# Nanobody mutations at a helix and strand edge of acylphosphatase

The starting design was a nanobody (VHH) that sat across a helix of acylphosphatase and ran its CDR3 loop along a neighbouring strand.

Target sequence: MIGSHISIYGEVQGSGFRSWAKEESLKLNLSGWARKASDGSIEIFVQGEQESVNSFISLCWDGPSFAHVDDVLAQDGQHDEGLVGFEIY

Starting nanobody: QVQLVESGGGSVQAGGSLRLSCAASGSTSSINAMAWFRQAPGKGREGVAVIQVNGAKYDAVKGRFTISQDNAKNTLYLQMNSLKPEDTAMYYCAATEFVPIPGYPGVYRVKAYWGQGTQVTVSS

All structures here were predicted, and every outcome came from scoring their interfaces, with nothing measured. Numbering is sequential along each chain rather than by an antibody scheme, and residues belong to the nanobody unless marked as the target's.

In CDR3, Gly106, Tyr108 and Val110 paired backbone to backbone with target Asp76, Ala74 and Val72. Thr96, Phe98 and CDR2 lay against the target helix spanning Glu51 to Asp62, and the framework met its far end.

## The strand edge and its flanks

The first variant had isoleucine in place of Arg109, which formed a salt bridge with target Asp71 and rested on target Leu73, and serine in place of Ala112, which touched target Trp61. It ranked worse than the start. No reliable pose emerged, though losing the charge pair was a plausible cost.

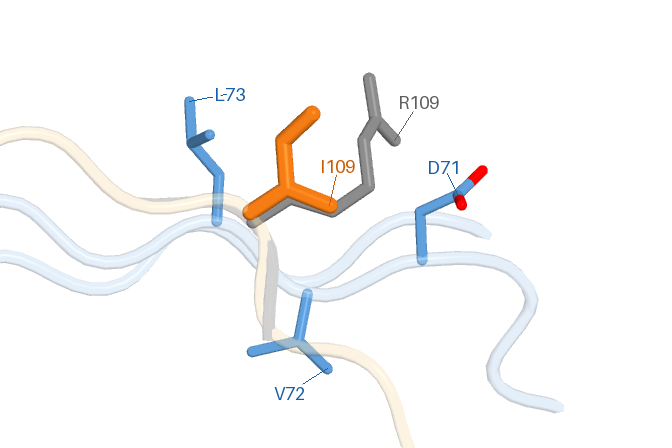
Isoleucine in place of Arg109 near target Asp71 and Leu73, with the old side chain gray, the new one orange and target residues blue. Only one of the repeated predictions is pictured each time, with dashes for its possible hydrogen bonds; the description keeps to bonds found in a majority of the models.

Next came asparagine in place of Phe98, which lay against target Asn54 and Ile57, and phenylalanine in place of Tyr108, the backbone partner of target Ala74. The calculation disfavored the pair and left its placement uncertain. Phenylalanine can keep a backbone bond, so suspicion fell more on the loss of hydrophobic cover at 98.

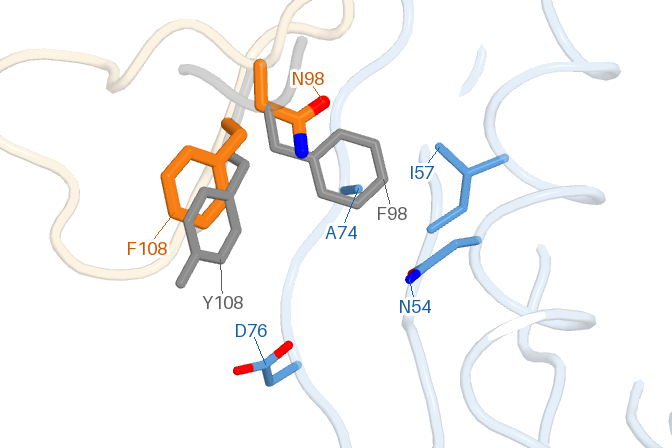
Asparagine in place of Phe98 and phenylalanine in place of Tyr108, with target Asn54, Ile57, Ala74 and Asp76.

Glycine in place of Tyr58, which contacted target Leu28, was combined with proline in place of the strand-pairing Tyr108. This variant ranked far worse and had no dependable pose. Proline lacks a backbone amide hydrogen and may have broken the pairing, while glycine offered no side chain for packing.

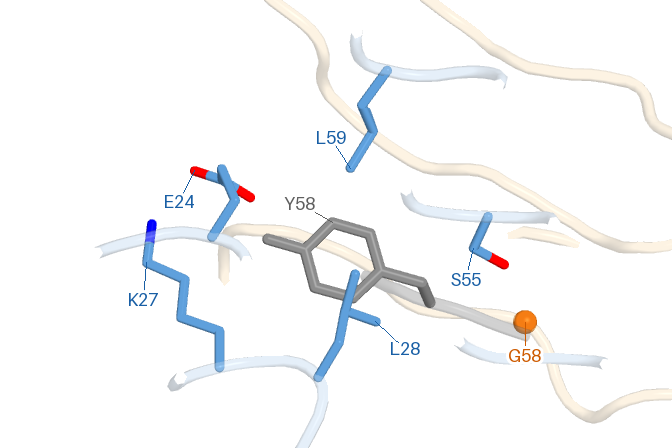
Glycine in place of Tyr58, laid onto the earlier pose near target Lys27 and Leu28.

Another variant carried valine in place of Tyr58, beside target Leu28, and tryptophan in place of Val110, which touched target Ile57 and bonded through its backbone to target Trp61 and Val72. It was predicted to bind worse. Its contacts were unresolved, but tryptophan may have been too large for the space between helix and strand.

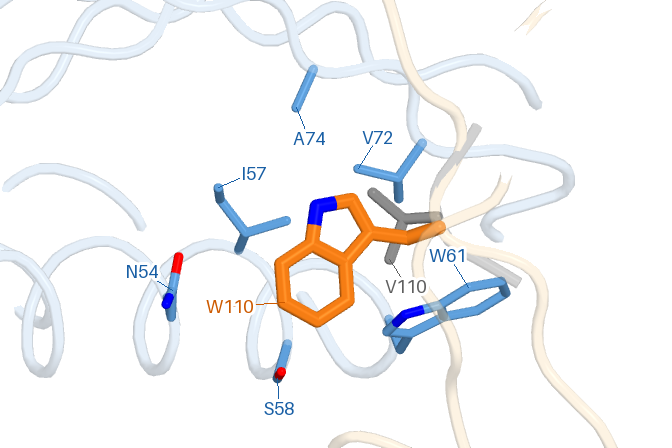
Tryptophan in place of Val110, among target Ile57, Trp61 and Val72.

## The helix face and the CDR3 turn

Valine in place of Thr96, which hydrogen-bonded to target Ser58, came with glycine in place of Val107, which leaned on target Gln75. The variant ranked better and became the working design. Val96 still touched target Ser58 without the bond. Gly107 made little contact, but the backbones of Pro105 and Gly106 gained hydrogen bonds to target Gln75, suggesting that a more flexible turn could settle closer.

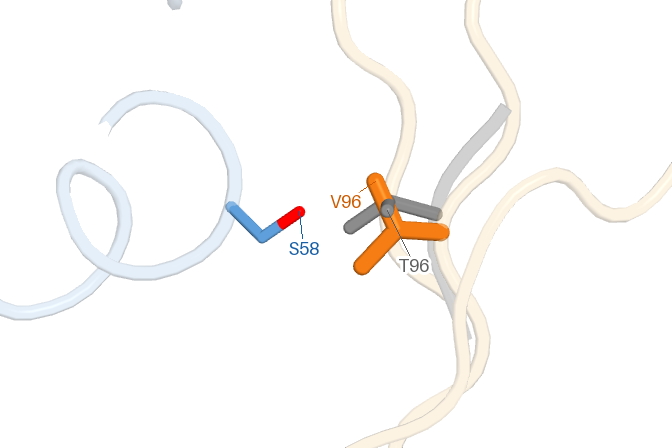
Valine in place of Thr96, beside target Ser58.

That design received threonine in place of Phe98, over target Asn54 and Ile57, and asparagine in place of Arg109, the salt-bridge partner of target Asp71. The result was far inferior by the score and could not be placed confidently. Removing both an aromatic contact and a charge pair probably weakened the hold on helix and strand together.

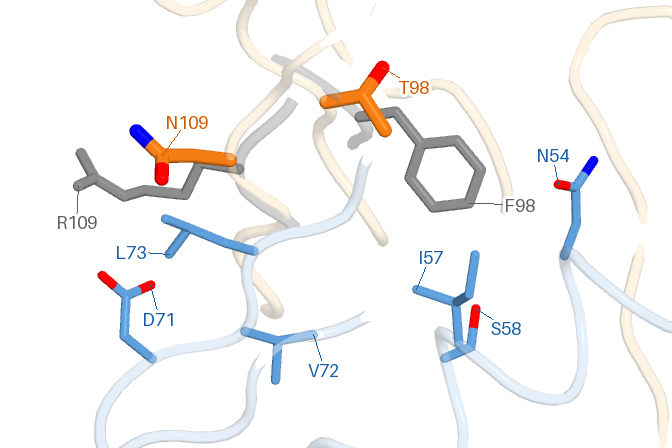
Threonine in place of Phe98 and asparagine in place of Arg109, with target Asn54, Ile57 and Asp71.

Leucine in place of Gln52, which touched target Glu51 and hydrogen-bonded to target Ser55, was paired with arginine in place of Tyr104, which had no consistent contact. The calculation favored this variant, and both mutations were kept. Leu52 stayed against target Glu51, while Arg104 bonded to target Gln75. Either the added bond or a less polar surface against the helix could have helped.

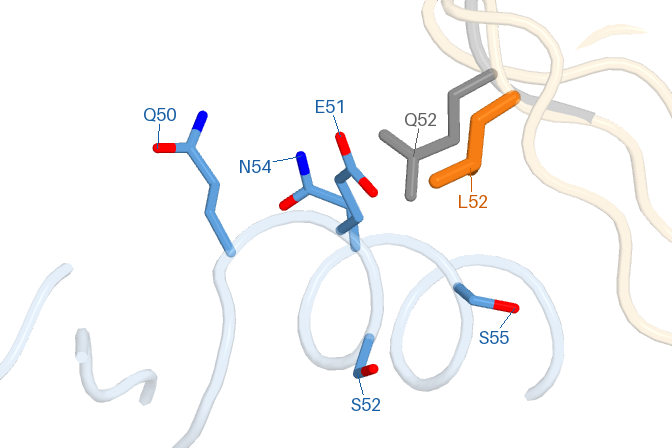
Leucine in place of Gln52, near target Glu51, Asn54 and Ser55.

The next mutations were tyrosine in place of Gly106, whose backbone bonded to target Gln75 and Asp76, and glycine in place of Ala112, which touched target Trp61. Predicted to bind better, this became the working design. Tyr106 kept the pairing with target Asp76 and packed against it, and Tyr108 gained a hydrogen bond to the same residue. Gly112 only grazed target Trp61, which Val96 now reached. These gains apparently outweighed lost backbone bonds to target Trp61 and Asp62.

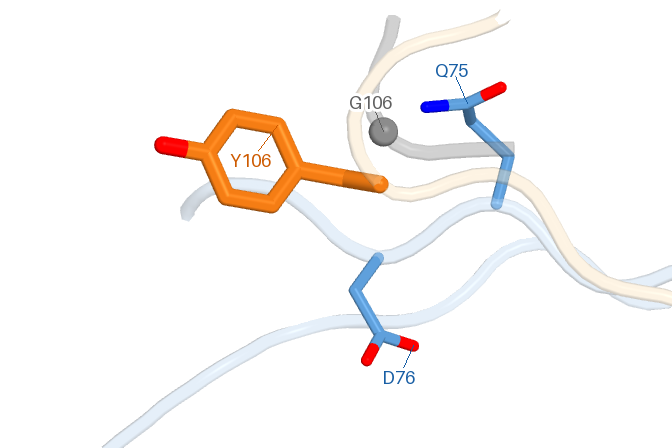
Tyrosine in place of Gly106, beside target Gln75 and Asp76.

In CDR1, arginine in place of Asn32, which lacked a steady partner, accompanied leucine in place of Ala33, which brushed target Ser58. The variant ranked worse. Leu33 packed against that serine and Arg32 scarcely reached target Asn54, while Leu52, Ala56 and Val110 lost helix contacts. The added bulk may have nudged the nanobody out of position.

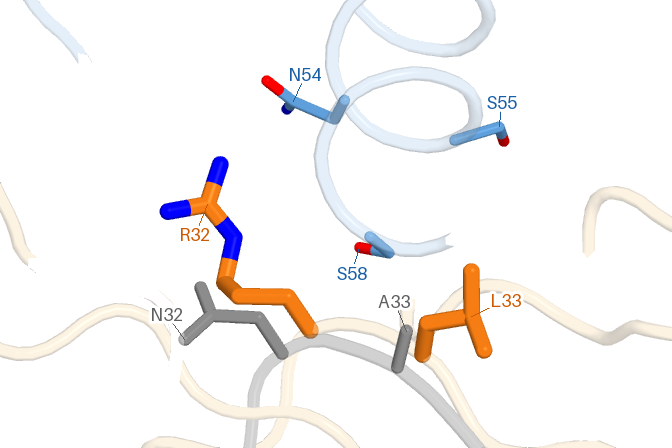
Arginine in place of Asn32 and leucine in place of Ala33, near target Asn54 and Ser58.

Tyrosine in place of Leu52, then against target Glu51 and Asn54, was tried with serine in place of Phe98, which covered target Asn54 and Ile57. The calculation strongly disfavored it and gave no trustworthy pose. Losing the phenyl ring was again a likely cost, though crowding at 52 could have contributed.

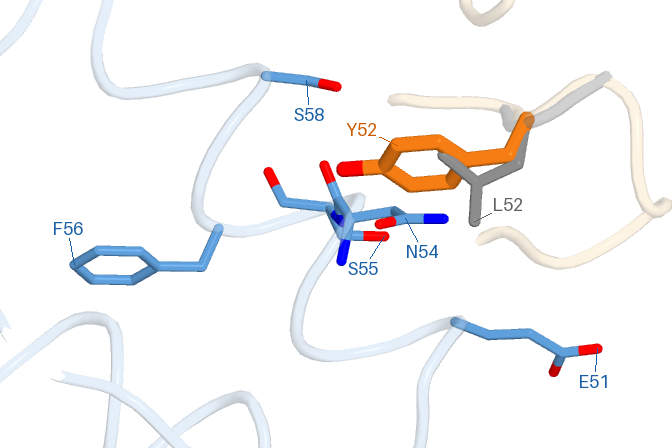
Tyrosine in place of Leu52, laid onto the earlier pose near target Glu51, Asn54 and Ser55.

## CDR2 and the ends of the interface

Arginine in place of Tyr58, which rested on target Lys27 and Leu28, came with asparagine in place of Arg104, by then only lightly touching target Gln75. This variant was inferior by the score. Arg58 contacted target Leu28, Glu51 and Ser55 and bonded to target Ser52, and Asn104 bonded to target Gln75. However, Pro105, Tyr106 and Tyr108 lost contacts with the strand, which may have cost more.

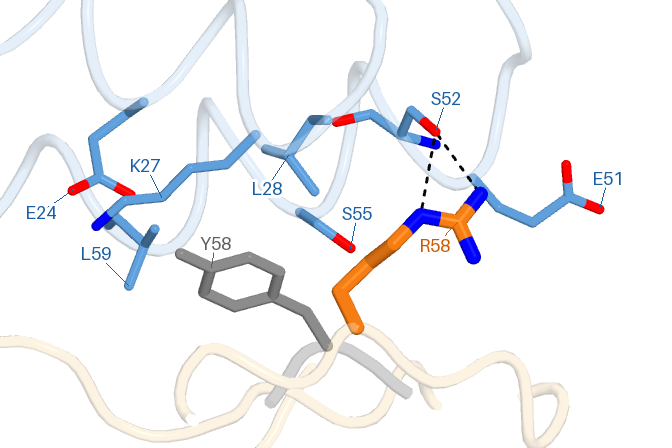
Arginine in place of Tyr58, among target Leu28, Glu51, Ser52 and Ser55.

Asparagine in place of Tyr58, on target Lys27 and Leu28, was joined by leucine in place of Gly112, which skimmed target Trp61. Predicted binding was far worse. Asn58 found no steady partner. Leu112 and Val110 packed against target Trp61, but Val96 and the framework's Trp114 lost it, so leucine may have displaced more useful contacts.

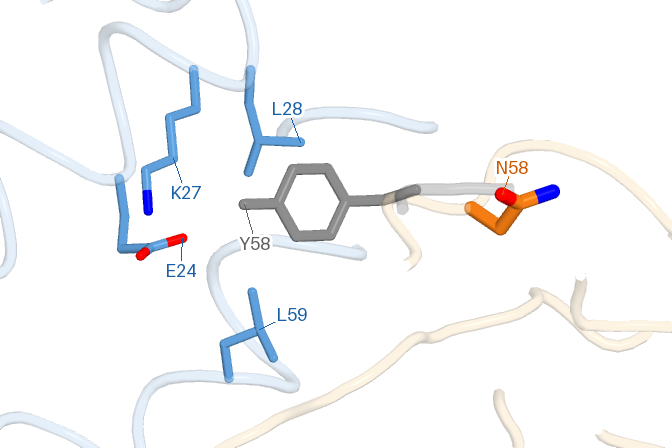
Asparagine in place of Tyr58, near target Lys27 and Leu28.

Another variant had phenylalanine in place of Leu52, which touched target Glu51 and Asn54, and alanine in place of Tyr106, which paired with and lay against target Asp76. It ranked worse. Ala106 kept both kinds of contact and added a backbone bond to target Gln75. Phe52 moved to target Ser55, while Ala56 and Val110 lost helix contacts, hinting at a poorer fit there.

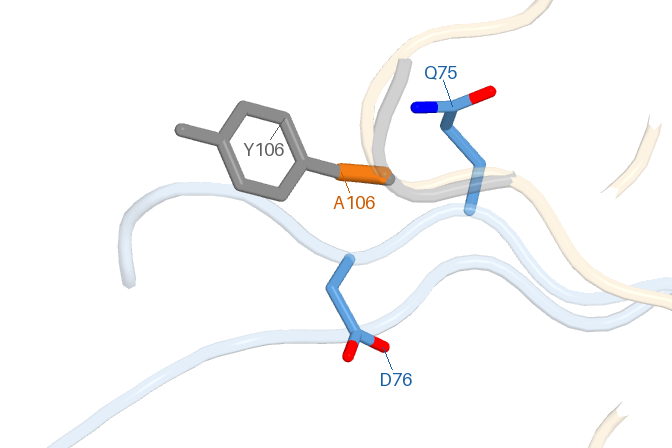
Alanine in place of Tyr106, beside target Gln75 and Asp76.

Serine in place of Val53, which had no regular contact, was combined with arginine in place of Tyr58, on target Lys27 and Leu28, and glycine in place of Tyr106, on target Asp76. The calculation disfavored the set. Ser53 remained unengaged, and Arg58 touched target Leu28 and bonded to target Ser52. Gly106 preserved the backbone pairing, but Tyr108 lost target Asp76 and Val96 lost target Trp61, possibly reflecting a looser CDR3.

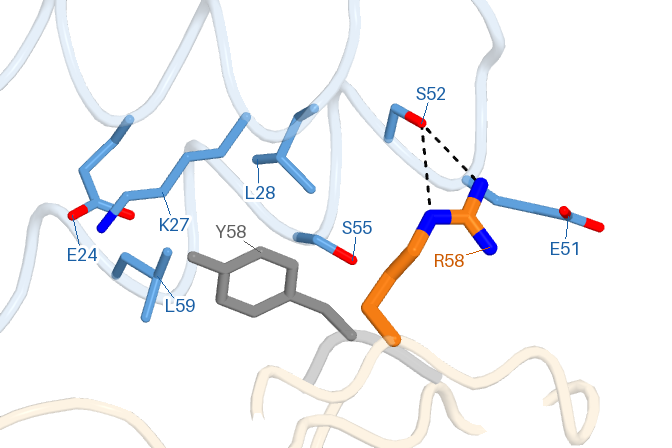
Arginine in place of Tyr58, with target Glu24, Leu28 and Ser52.

Arginine in place of Asn32 and serine in place of Val53, both at positions without steady contacts, were then tried with arginine in place of Tyr58, on target Lys27 and Leu28. This variant was superior by the score and became the working design. Arg58 now formed a salt bridge with target Glu24, despite lying against the like-charged target Lys27. The Ser53 backbone bonded to target Ser55, and Arg32 made only glancing contact. Leu52 shifted to target Ser55 and Leu59, Ala56 left target Glu51, and Phe37 gained target Trp61. Each mutation had appeared in a disfavored variant, so the benefit probably depended on the combination reseating CDR2 while CDR3 was left intact.

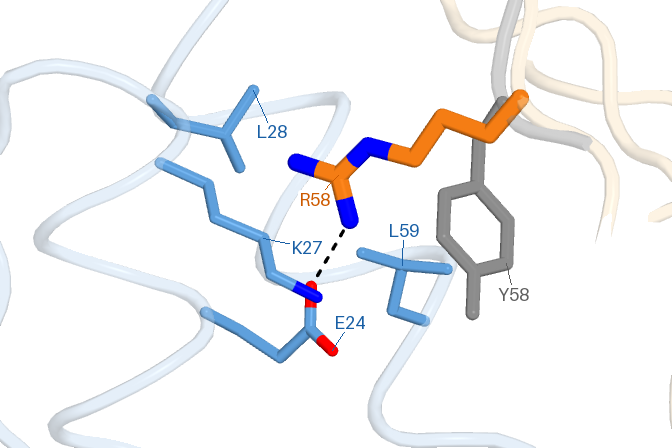
Arginine in place of Tyr58 near target Glu24 and Lys27, with the old binder laid onto the new pose.

## Along the central helix

Histidine in place of Leu52, glutamine in place of Val96 and tryptophan in place of Phe98 changed the residues covering target Ser55 and Leu59, Ser58 and Trp61, and Asn54 and Ile57, respectively. The variant ranked far worse, with no convincing pose. Added polarity and bulk probably suited this closely packed face poorly.

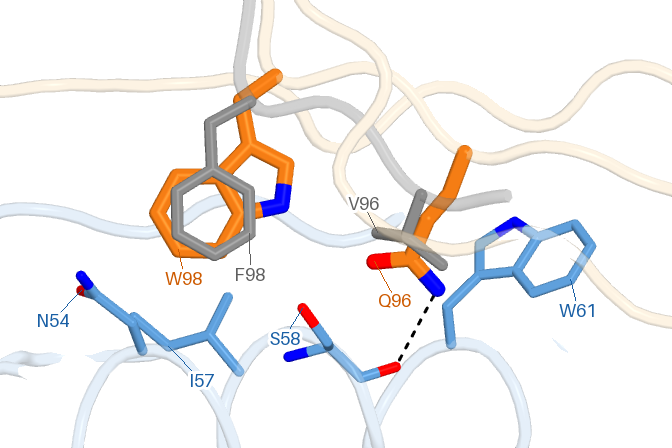
Glutamine in place of Val96 and tryptophan in place of Phe98, with target Asn54, Ile57, Ser58 and Trp61.

Arginine in place of Ser53 came with serine in place of the nanobody's Asn54. Both old residues bonded through their backbones to target Ser55, and the asparagine also touched target Glu51. The pair was predicted to be strongly deleterious. Those bonds disappeared, Arg53 found no stable partner and Ser54 hardly reached target Glu51. Leu52 returned to its earlier contacts and Phe37 lost target Trp61, suggesting that the reseating had been undone.

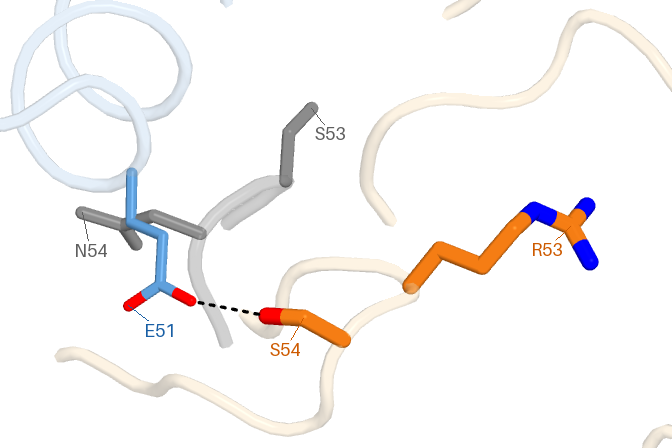
Arginine in place of Ser53 and serine in place of Asn54 near target Glu51, with the old binder laid onto the new pose.

## The whole interface

The best design was the one that introduced Arg32, Ser53 and Arg58 together, on top of Leu52, Val96, Arg104, Tyr106, Gly107 and Gly112. It ranked far better than the start, and its interface was predicted with confidence.

Final nanobody: QVQLVESGGGSVQAGGSLRLSCAASGSTSSIRAMAWFRQAPGKGREGVAVILSNGAKRDAVKGRFTISQDNAKNTLYLQMNSLKPEDTAMYYCAAVEFVPIPGRPYGYRVKGYWGQGTQVTVSS

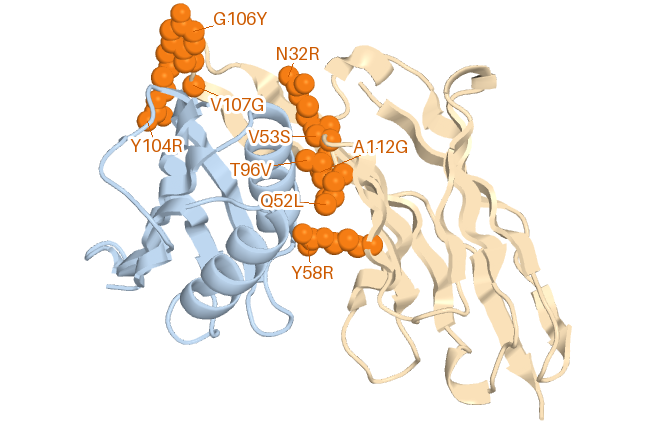
The final complex, with the target pale blue, the nanobody pale orange and side chains that differ from the start as orange spheres.

Along the strand, the predictions favored backbone pairing from positions 106, 108 and 110, with tyrosines against target Asp76, a glycine-containing turn beside target Gln75, and Arg109 opposite target Asp71. On the helix they favored moderately sized hydrophobic side chains, namely Leu52, Val96 and Phe98, with framework Phe37 and Trp114 around target Trp61. In CDR2 they favored backbone bonds from Ser53 and Asn54 to target Ser55, and Arg58 only in the combination where it reached target Glu24.

The calculation disfavored every variant that replaced Phe98, Tyr108 or Arg109, put an aromatic ring at 52, or placed a large side chain at 33, 53, 110 or 112. Because mutations always came in groups, these were the changes to avoid in the combinations tried, and no single one was isolated as the cause.